Minibinder variants against a bacterial phytanoyl-CoA dioxygenase

The target is a bacterial phytanoyl-CoA dioxygenase, or a domain of it: MKSIEAINKNSIGERNLSTIGEQSFRLNDRANGEPLRVLSEADWRFWRENGYIVIKQAIDGAHADRLQKLMWEFEEMDPADPSTWYPPLKSQLRKTELSFNAGMIELYNHQYLWDARQTPRVHQAFADVWGTEKLWVSIDRMNFNLPPEPGFVFKSFMHWDYDPDTDPQNVQGVLAVNDQLDEEVGGFVCVPELYRNYAEWRREQPDNWDWYRPDVSEFQFVNVYLAKGDLLIFNSKLCHGIRQNKSKDKVRLAQYISMMPAREENQALRDWRIRSWSERLAPEGYSLHGDPRNWEQTKYRRAVLTALGEKLLGLSPWQE

The starting design is a 64-residue minibinder: DPLFEHFKEYLRDRVKFYPDSSEDTLDEIVQLVRRDGESDEYIENIRKAYKEIVEEAVEEAERQ

A model of the two together, with the target as the first chain:
């Protein structure tokens, strides 16, 4: 218990920019009787029982196409020529997160990412799962999942991002930028049966169980397939993983979008978020070496926000 | 060597911000470096650097 575990106390909350803190609201339980905005009553029951929901066509196809084009442009790859997808390591030091963090793209504040964040349908879906419209949006990045080269081994495992015994109140979102309907391209996989039966299952686990990488082999896994423009939202209590892209020449493209209750009392966090948008800065701990071309600050411009976008950033307050 | 120093700096940041997955990052670096034909000595030096980085981080955490 001496090595990595001794340093873990510094890695949570303040370093993960897809979450805003642990003192947030609780997820919606519908106790106040307010109607849903985007989820049907059937959608709500599915979400409640399975710990995830897919919002069909959260953005339109033209927007998804612009995101795709941006992703190929930013990475300087040709979608029609797979030989451009795997440049020699030494020539690509400037793209470290793509190479060594499962396809993360060093782009955070481009207009097209903000257009997705400030889409009313996306906001309203998160408002349904939270029970409030007063949310801030994550300033997160995109994923460019390529088929691995032969002989490369990815470590993939079913996990939680938070200890489920702590009753985490959080959600994460994955916006499909292209069609991810083929079995071979992989994608999100989860264990809804465990989500429904956690308390009973947990009592059977040893005292020293590994909550991060649990043994869930007894459960049937559920594969989630997304069409271009769909938004997956999942509860942090849902055990999940990512199926490997085993295709020959297909890619899986996504933008990470999450929302959480606004922390308008947290001036430092609000100021940092505004600065990230204004100066096109990556969050600390996300972009460890960035884009050496610095395109986000040189080639691209500050994103123009709608009135909704300003509230989702924290530039303008949510009004009662 | 600029590439080696780049990997060392990156691993230090991964240990700081994402300690639970930092060994996975090391394994990915080793796989790609080996594929690109770097020597076993180069790979061993990366592994040594990672060990030192983890030891320094553990010592710092234990002082707190």
């Amino acid at each position: 218990m001496k090595s990595i575990e001794a340093i873990n106390k510094n890695s949570i909350g303040e370093r993960n920019l897809s979450t805003i803190g642990e003192q947030s609201f609780r997820l919606n339980d519908r106790a106040n009787g307010e109607p849903l905005r985007v989820l049907s009553e059937a959608d709500w029951r599915f979400w409640r029982e399975n710990g995830y929901i897919v919002i069909k066509q959260a953005i339109d196809g033209a927007h998804a196409d612009r995101l795709q084009k941006l992703m190929w442009e930013f990475e300087e790859m040709d979608p029609a020529d797979p030989s451009t997808w795997y440049p020699p390591l030494k020539s690509q030091l400037r793209k470290t997160e793509l190479s060594f963090n499962a396809g993360m793209i060093e782009l955070y504040n481009h207009q097209y990412l903000w257009d997705a964040r400030q889409t009313p349908r996306v906001h309203q879906a998160f408002a349904d799962v939270w029970g409030t419209e007063k949310l801030w949006v994550s300033i997160d990045r995109m994923n460019f999942n390529l088929p691995p080269e032969p002989g490369f081994v990815f470590k993939s495992f079913m996990h939680w991002d938070y200890d489920p015994d702590t009753d985490p109140q959080n959600v994460q979102g994955v916006l499909a930028v292209n069609d991810q309907l083929d079995e071979e391209v992989g994608g999100f996989v989860c264990v809804p049966e465990l989500y429904r039966n956690y308390a009973e299952w947990r009592r059977e686990q040893p005292d020293n169980w590994d909550w991060y990488r649990p043994d869930v082999s007894e459960f049937q896994f559920v594969n989630v397939y997304l069409a271009k423009g769909d938004l997956l939202i999942f509860n942090s209590k849902l055990c999940h993983g990512i199926r490997q892209n085993k295709s020959k020449d297909k890619v899986r493209l996504a933008q990470y979008i999450s929302m959480m209750p606004a922390r308008e009392e947290n001036q430092a966090l609000r100021d940092w978020r505004i600065r990230s948008w204004s100066e096109r800065l990556a969050p600390e701990g996300y972009s460890l070496h960035g884009d050496p071309r610095n395109w986000e600050q040189t080639k691209y411009r500050r994103a123009v926000l709608t009135a909704l976008g300003e509230k989702l950033l924290g530039l303008s307050p949510w009004q009662e | 060597d600029p590439l080696f120093e780049h990997f060392k700096e990156y691993l230090r940041d991964r240990v700081k911000f994402y300690p639970d997955s930092s060994e996975d990052t090391l394994d990915e670096i080793v796989q790609l470096v080996r594929r690109d034909g770097e020597s076993d000595e180069y790979i061993e030096n990366i592994r040594k650097a990672y060990k030192e980085i983890v030891e320094e981080a553990v010592e710092e955490a234990e002082r707190q």

All structures and effects on binding described here come from computational prediction, not from laboratory measurement.

The first variant carries Glu28Arg, which reverses the charge of a binder residue in helix 2 that lies against the target's Phe100 and Phe152. In the prediction, Glu28Arg appears to improve binding. The arginine keeps the Phe100 contact but not the one with Phe152. Elsewhere, binder Arg35 gains a hydrogen bond to the target backbone at Pro87, while binder Tyr10 loses one to target His289. These shifts do not clearly explain the gain. The variant becomes the parent sequence, on which further mutations are made.

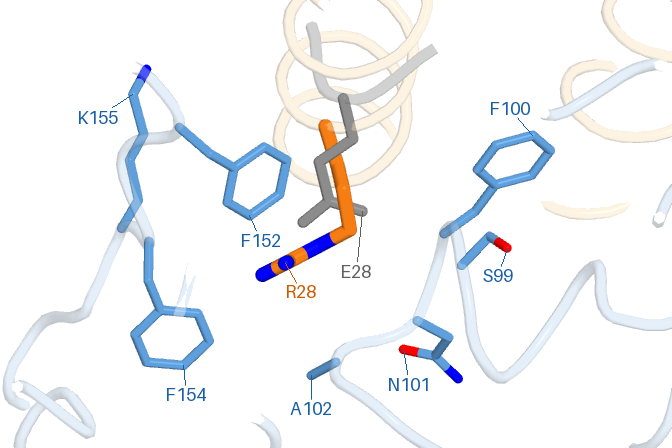
Glu28Arg, with the old side chain in gray, the new one in orange and target residues including Phe100 and Phe152 in blue. The close-ups each come from a single predicted structure, whose polar contacts are dashed; the discussion ignores those that don't recur across predictions.

Asp27Pro replaces a helix 2 aspartate that forms a salt bridge with the target's Lys155. In simulations of the complex, this variant is predicted to bind less favorably than the parent sequence. Proline makes no lasting contact with the target. The cost may come from the lost charge pair, from proline's tendency to disrupt a helix, or from both. Asp27 stays.

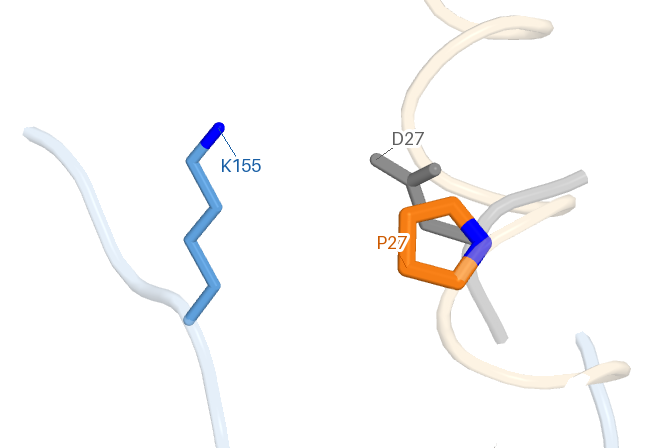
Asp27Pro, shown with target Lys155.

Phe17Tyr adds a hydroxyl to a helix 1 ring that rests on the target's Gly285. Grafting it onto the parent sequence leaves the predicted grip about the same. Tyrosine rests on the same glycine, and neighboring binder Tyr18 gains a hydrogen bond to that glycine's backbone. The added hydroxyl finds no partner of its own, which may be why it matters little. The mutation is not kept.

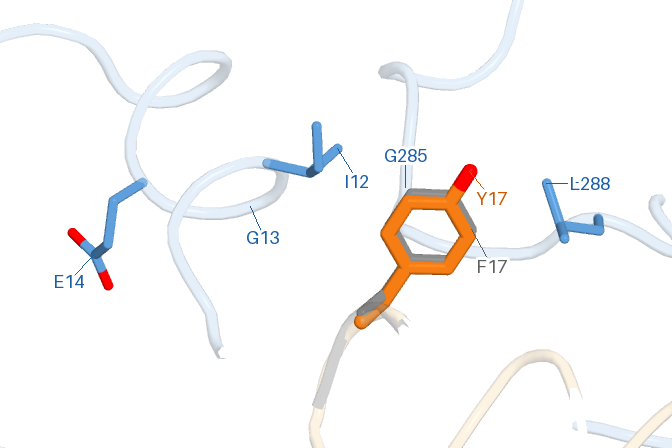
Phe17Tyr, shown with target Ile12, Gly285 and Leu288.

Leu32Gln puts a polar amide in helix 2, where leucine touches the target's Leu89, Ser99, Phe100 and Phe152. It appears to have little effect on modelled binding. Glutamine stays against Phe100 and Phe152 and forms hydrogen bonds to target Gln92 and the backbone of target Gly151. These bonds plausibly make up for the lost contact with Leu89 and Ser99. The parent sequence keeps its leucine.

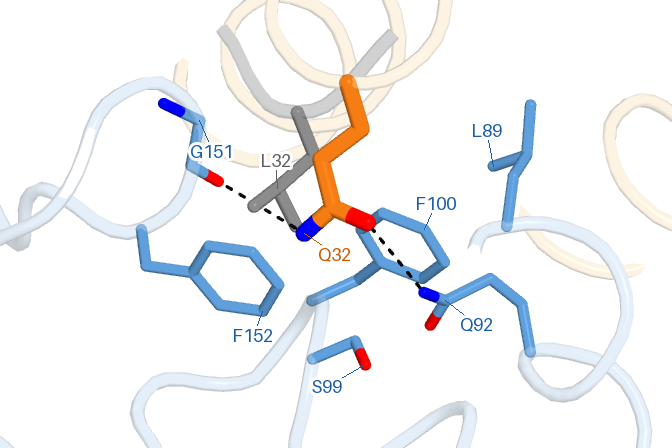
Leu32Gln among target Leu89, Gln92, Phe100, Gly151 and Phe152.

Arg14Ala cuts back a helix 1 arginine that only grazes the target's Glu97 and Asn101. The variant is predicted to bind less favorably than the parent sequence. Its position on the target is too uncertain for any new contacts to be read. The arginine's light contacts do not explain the loss, though it may contribute through its charge near Glu97 or by supporting the binder's own fold. Arg14 is retained.

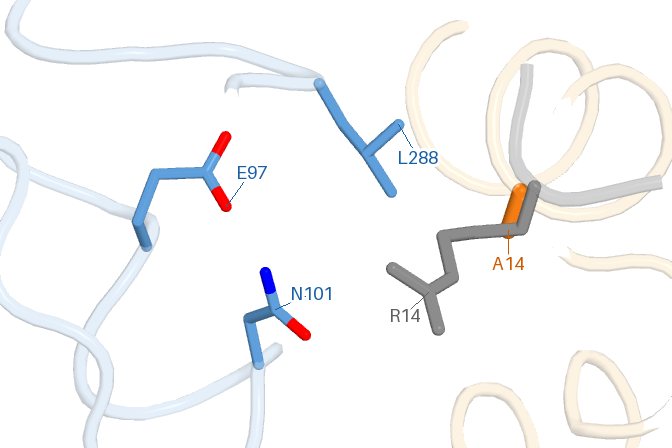
Arg14Ala, shown with target Glu97, Asn101 and Leu288.

Ala61Leu enlarges a helix 3 residue that is just within reach of the target's Ala6, Ile7 and Asn10. Adding it to the parent sequence leaves the computed grip essentially unchanged. Leucine settles against Ile7 and Asn10, and binder Val54 now meets target Ser3. So close to the end of the binder, the extra contact may be too exposed to count for much. The variant is set aside.

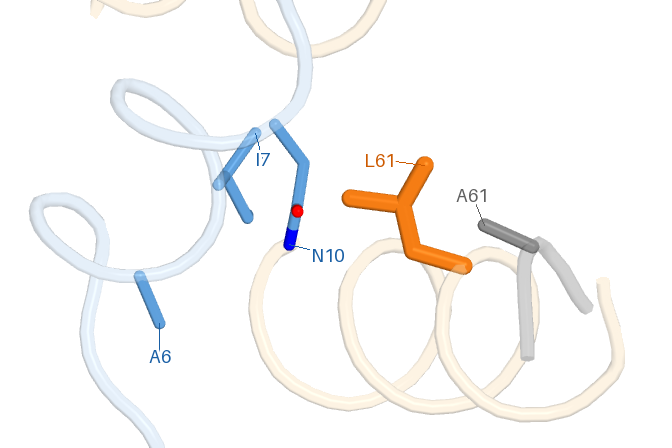
Ala61Leu beside target Ala6, Ile7 and Asn10.

Thr25Gln lengthens a helix 2 side chain that brushes the target's Phe100. The mutation appears to make no real difference to predicted binding. Glutamine forms a hydrogen bond with target Asn101, and binder Phe17 gains contact with target Ile12. A surface hydrogen bond often just replaces one to water, which could account for the even result. The parent sequence is unchanged.

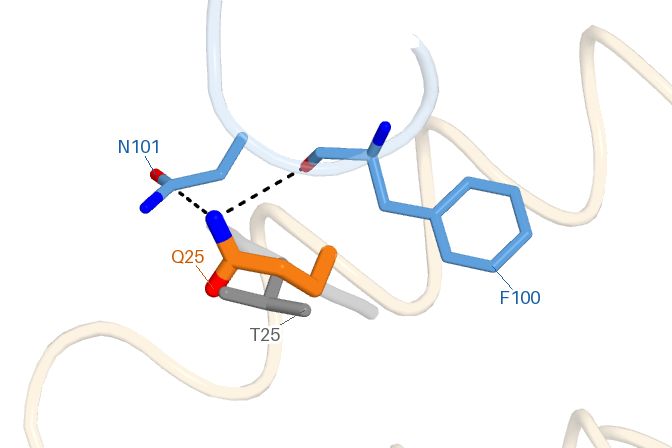
Thr25Gln, shown with target Phe100 and Asn101.

Ala57Phe places an aromatic ring in helix 3, where alanine sits against the target's Ile7. From simulations of the complex, this variant is expected to bind about as favorably as the parent sequence. The ring touches the same isoleucine and finds no further partner, suggesting that a methyl group already supplies the useful contact. Ala57 stays.

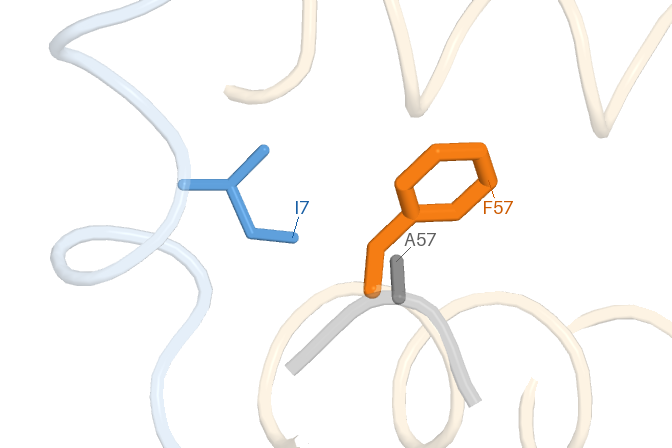
Ala57Phe next to target Ile7.

Asp13Phe exchanges an acid for an aromatic ring in helix 1, at a position touching the target's Leu288. Grafting it onto the parent sequence greatly improves the predicted grip. Phenylalanine spreads across target Gly285, Ser287 and Leu288. Nearby, binder Glu9 gains a hydrogen bond to target His289 and binder Tyr18 gains one to the Gly285 backbone, although some contacts farther away are lost. The ring probably shields this target loop from water, whereas a carboxylate is costly to bury against leucine. This variant becomes the parent sequence.

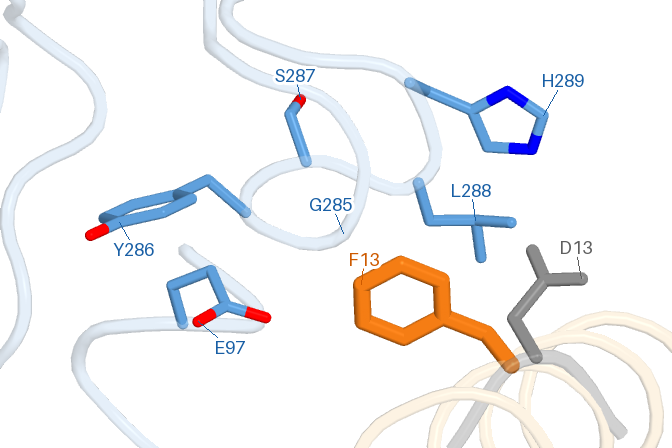
Asp13Phe, shown with target Glu97 and the target loop from Gly285 to His289.

Phe17Lys puts a flexible, positive side chain in place of the helix 1 ring, which now lies against the target's Glu284 and Gly285. It appears to leave modelled binding much as it was. Lysine still touches Gly285 but forms no salt bridge with Glu284, and binder Arg14 gains a hydrogen bond to target Asn101. Since phenylalanine, tyrosine and lysine all reach the glycine, a ring seems unnecessary here. The mutation is not carried forward.

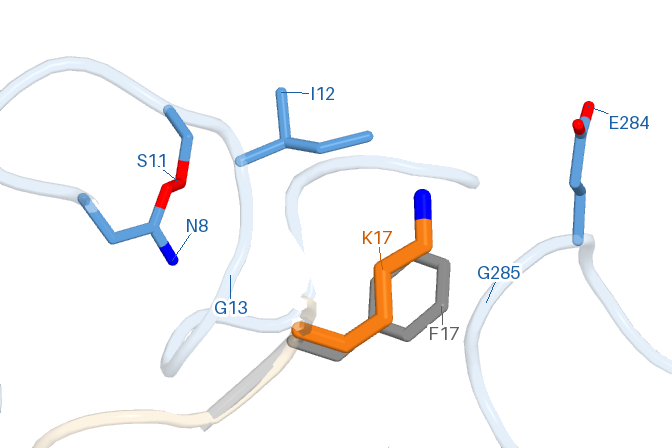
Phe17Lys, shown with target Ser11, Ile12, Glu284 and Gly285.

Arg14Thr puts a short, branched residue in helix 1, where the arginine now makes only glancing contact with the target's Asn101. In simulations, the variant's computed binding is less favorable than that of the parent sequence. Threonine has no stable target contact. Some contacts form elsewhere, but binder Tyr10, Asp24 and Arg28 lose theirs with target Thr96, Arg213 and Phe100, respectively. Because helix-friendly alanine also fares worse, the likelier cause is the loss of some indirect support from arginine, more than threonine's poor fit to helices. Arg14 stays.

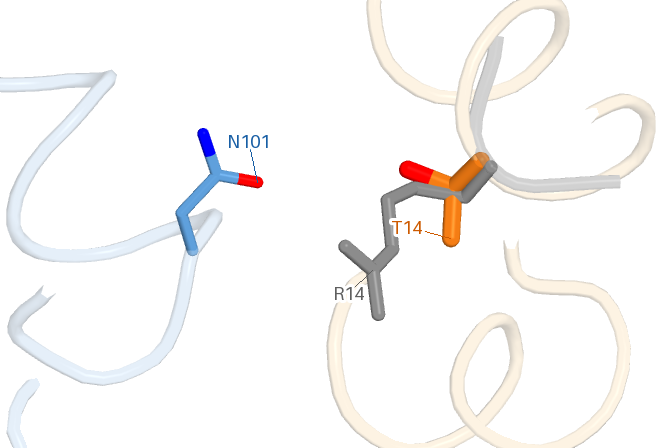
Arg14Thr, shown with target Asn101.

Phe7Ile substitutes a smaller aliphatic side chain for a helix 1 ring that contacts the target's Phe100. Introducing it into the parent sequence tightens the predicted grip. Isoleucine keeps the Phe100 contact, while binder Leu32 gains contact with target Ser99, and binder Arg35 meets target Phe152 and bonds to the target backbone at Pro87. Arg35 also no longer sits close to the like charge of target Arg94. The smaller residue may let helix 2 settle more comfortably on the target. This variant is the new parent sequence.

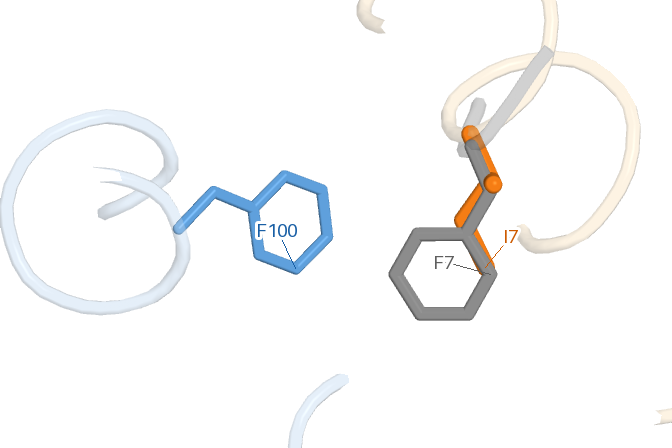
Phe7Ile beside target Phe100.

Asp24Gly removes a helix 2 side chain that forms a salt bridge with the target's Arg213. It appears to have no appreciable effect on computed binding. Glycine makes no persistent contact in its place, so the salt bridge seems to contribute little, as is common for charge pairs exposed to water. The parent sequence keeps Asp24.

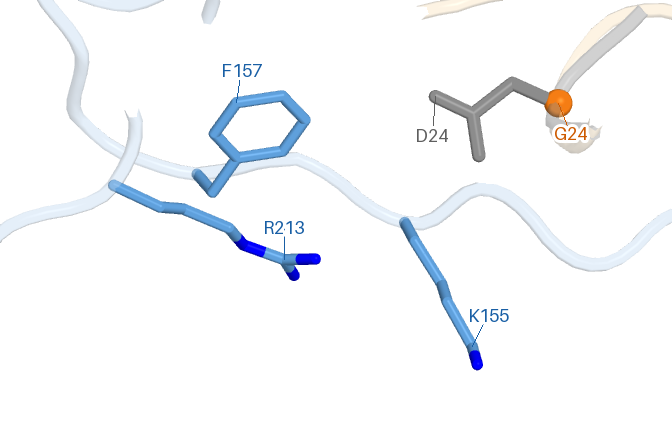
Asp24Gly, shown with target Lys155, Phe157 and Arg213.

Phe13Glu puts an acid in place of the helix 1 ring that now spans the target's Gly285, Tyr286, Ser287 and Leu288. In simulations of the complex, this variant is predicted to bind far less favorably than the parent sequence. Glutamate touches only Leu288, as the original aspartate did. With both acids well behind phenylalanine, broad nonpolar coverage of this loop is probably what matters. Phe13 is retained.

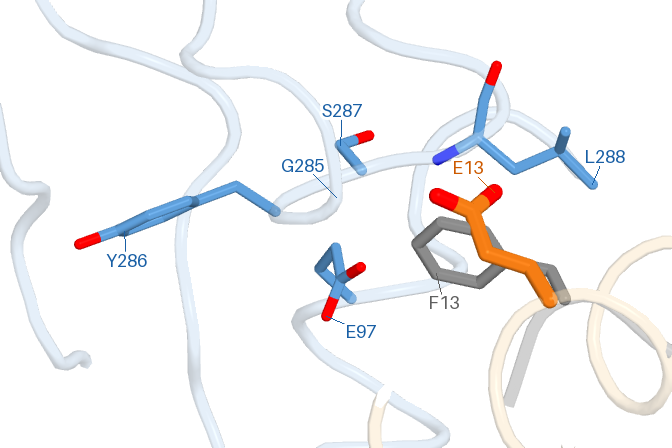
Phe13Glu, shown with target Glu97 and target residues Gly285 to Leu288.

Asp20Glu lengthens a helix 2 acid that lies against the target's Lys9 and forms a salt bridge with it. Grafting it onto the parent sequence leaves the expected grip about the same. Glutamate gives up Lys9 to touch target Asn8 and Tyr212, with a hydrogen bond to Asn8. One set of contacts seems to stand in for the other, and the mutation is not kept.

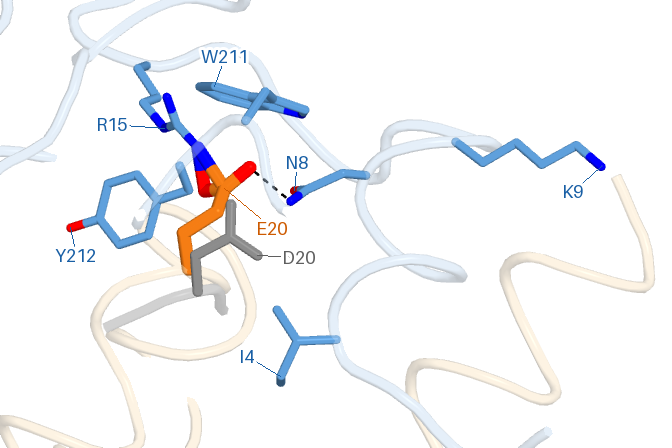
Asp20Glu among target Asn8, Lys9 and Tyr212.

Tyr18Glu changes the binder loop between helices 1 and 2, where tyrosine leans on the target's Gly285 and forms a hydrogen bond to its backbone. In the prediction, Tyr18Glu appears to have little effect on binding. Glutamate holds no consistent contact with the target, which suggests that the tyrosine's contacts are dispensable in this sequence. The parent sequence stays as it is.

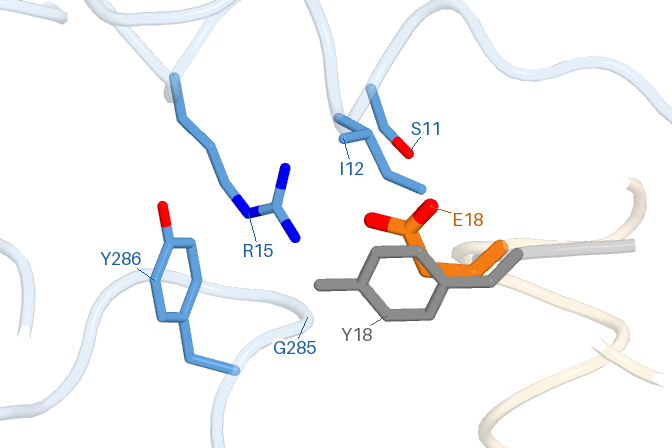
Tyr18Glu, shown with target Arg15, Gly285 and Tyr286.

The best design combines Glu28Arg, Asp13Phe and Phe7Ile, and has a confidently modelled interface. It is predicted to bind far better than the starting design, and its sequence is: DPLFEHIKEYLRFRVKFYPDSSEDTLDRIVQLVRRDGESDEYIENIRKAYKEIVEEAVEEAERQ

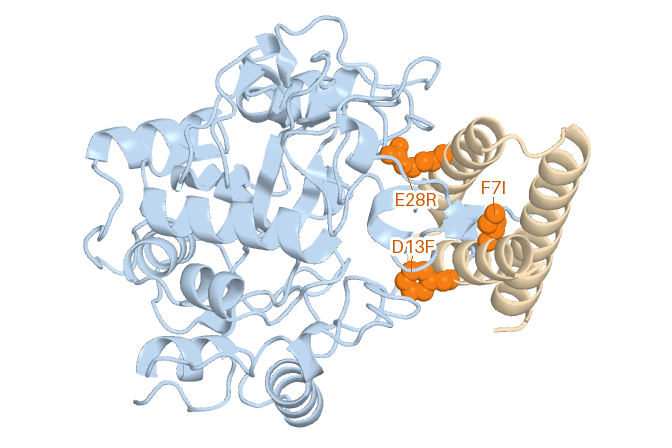
The final complex, with the target in pale blue, the binder in pale orange and the side chains that differ from the start as orange spheres.

Above all, the predictions favor a large nonpolar side chain at binder position 13, where phenylalanine covers the target loop from Gly285 to Leu288. Around target Phe100, they prefer isoleucine to phenylalanine at binder position 7 and arginine to glutamate at position 28, while position 32 accepts leucine or glutamine. They also favor keeping binder Arg14, despite its slight contact, and binder Asp27 opposite target Lys155. The modelled interface further pairs binder His6, Tyr10, Arg35 and Glu38 with target Thr96, Glu97, Glu149 and Lys90, respectively, though no variant tests these positions.

The predictions argue against an acid at binder position 13, a short side chain at 14 and proline at 27. They show no clear benefit from extra bulk at 57 or 61 or a new hydrogen bond from 25, and they tolerate the mutations tried at 17, 18, 20 and 24.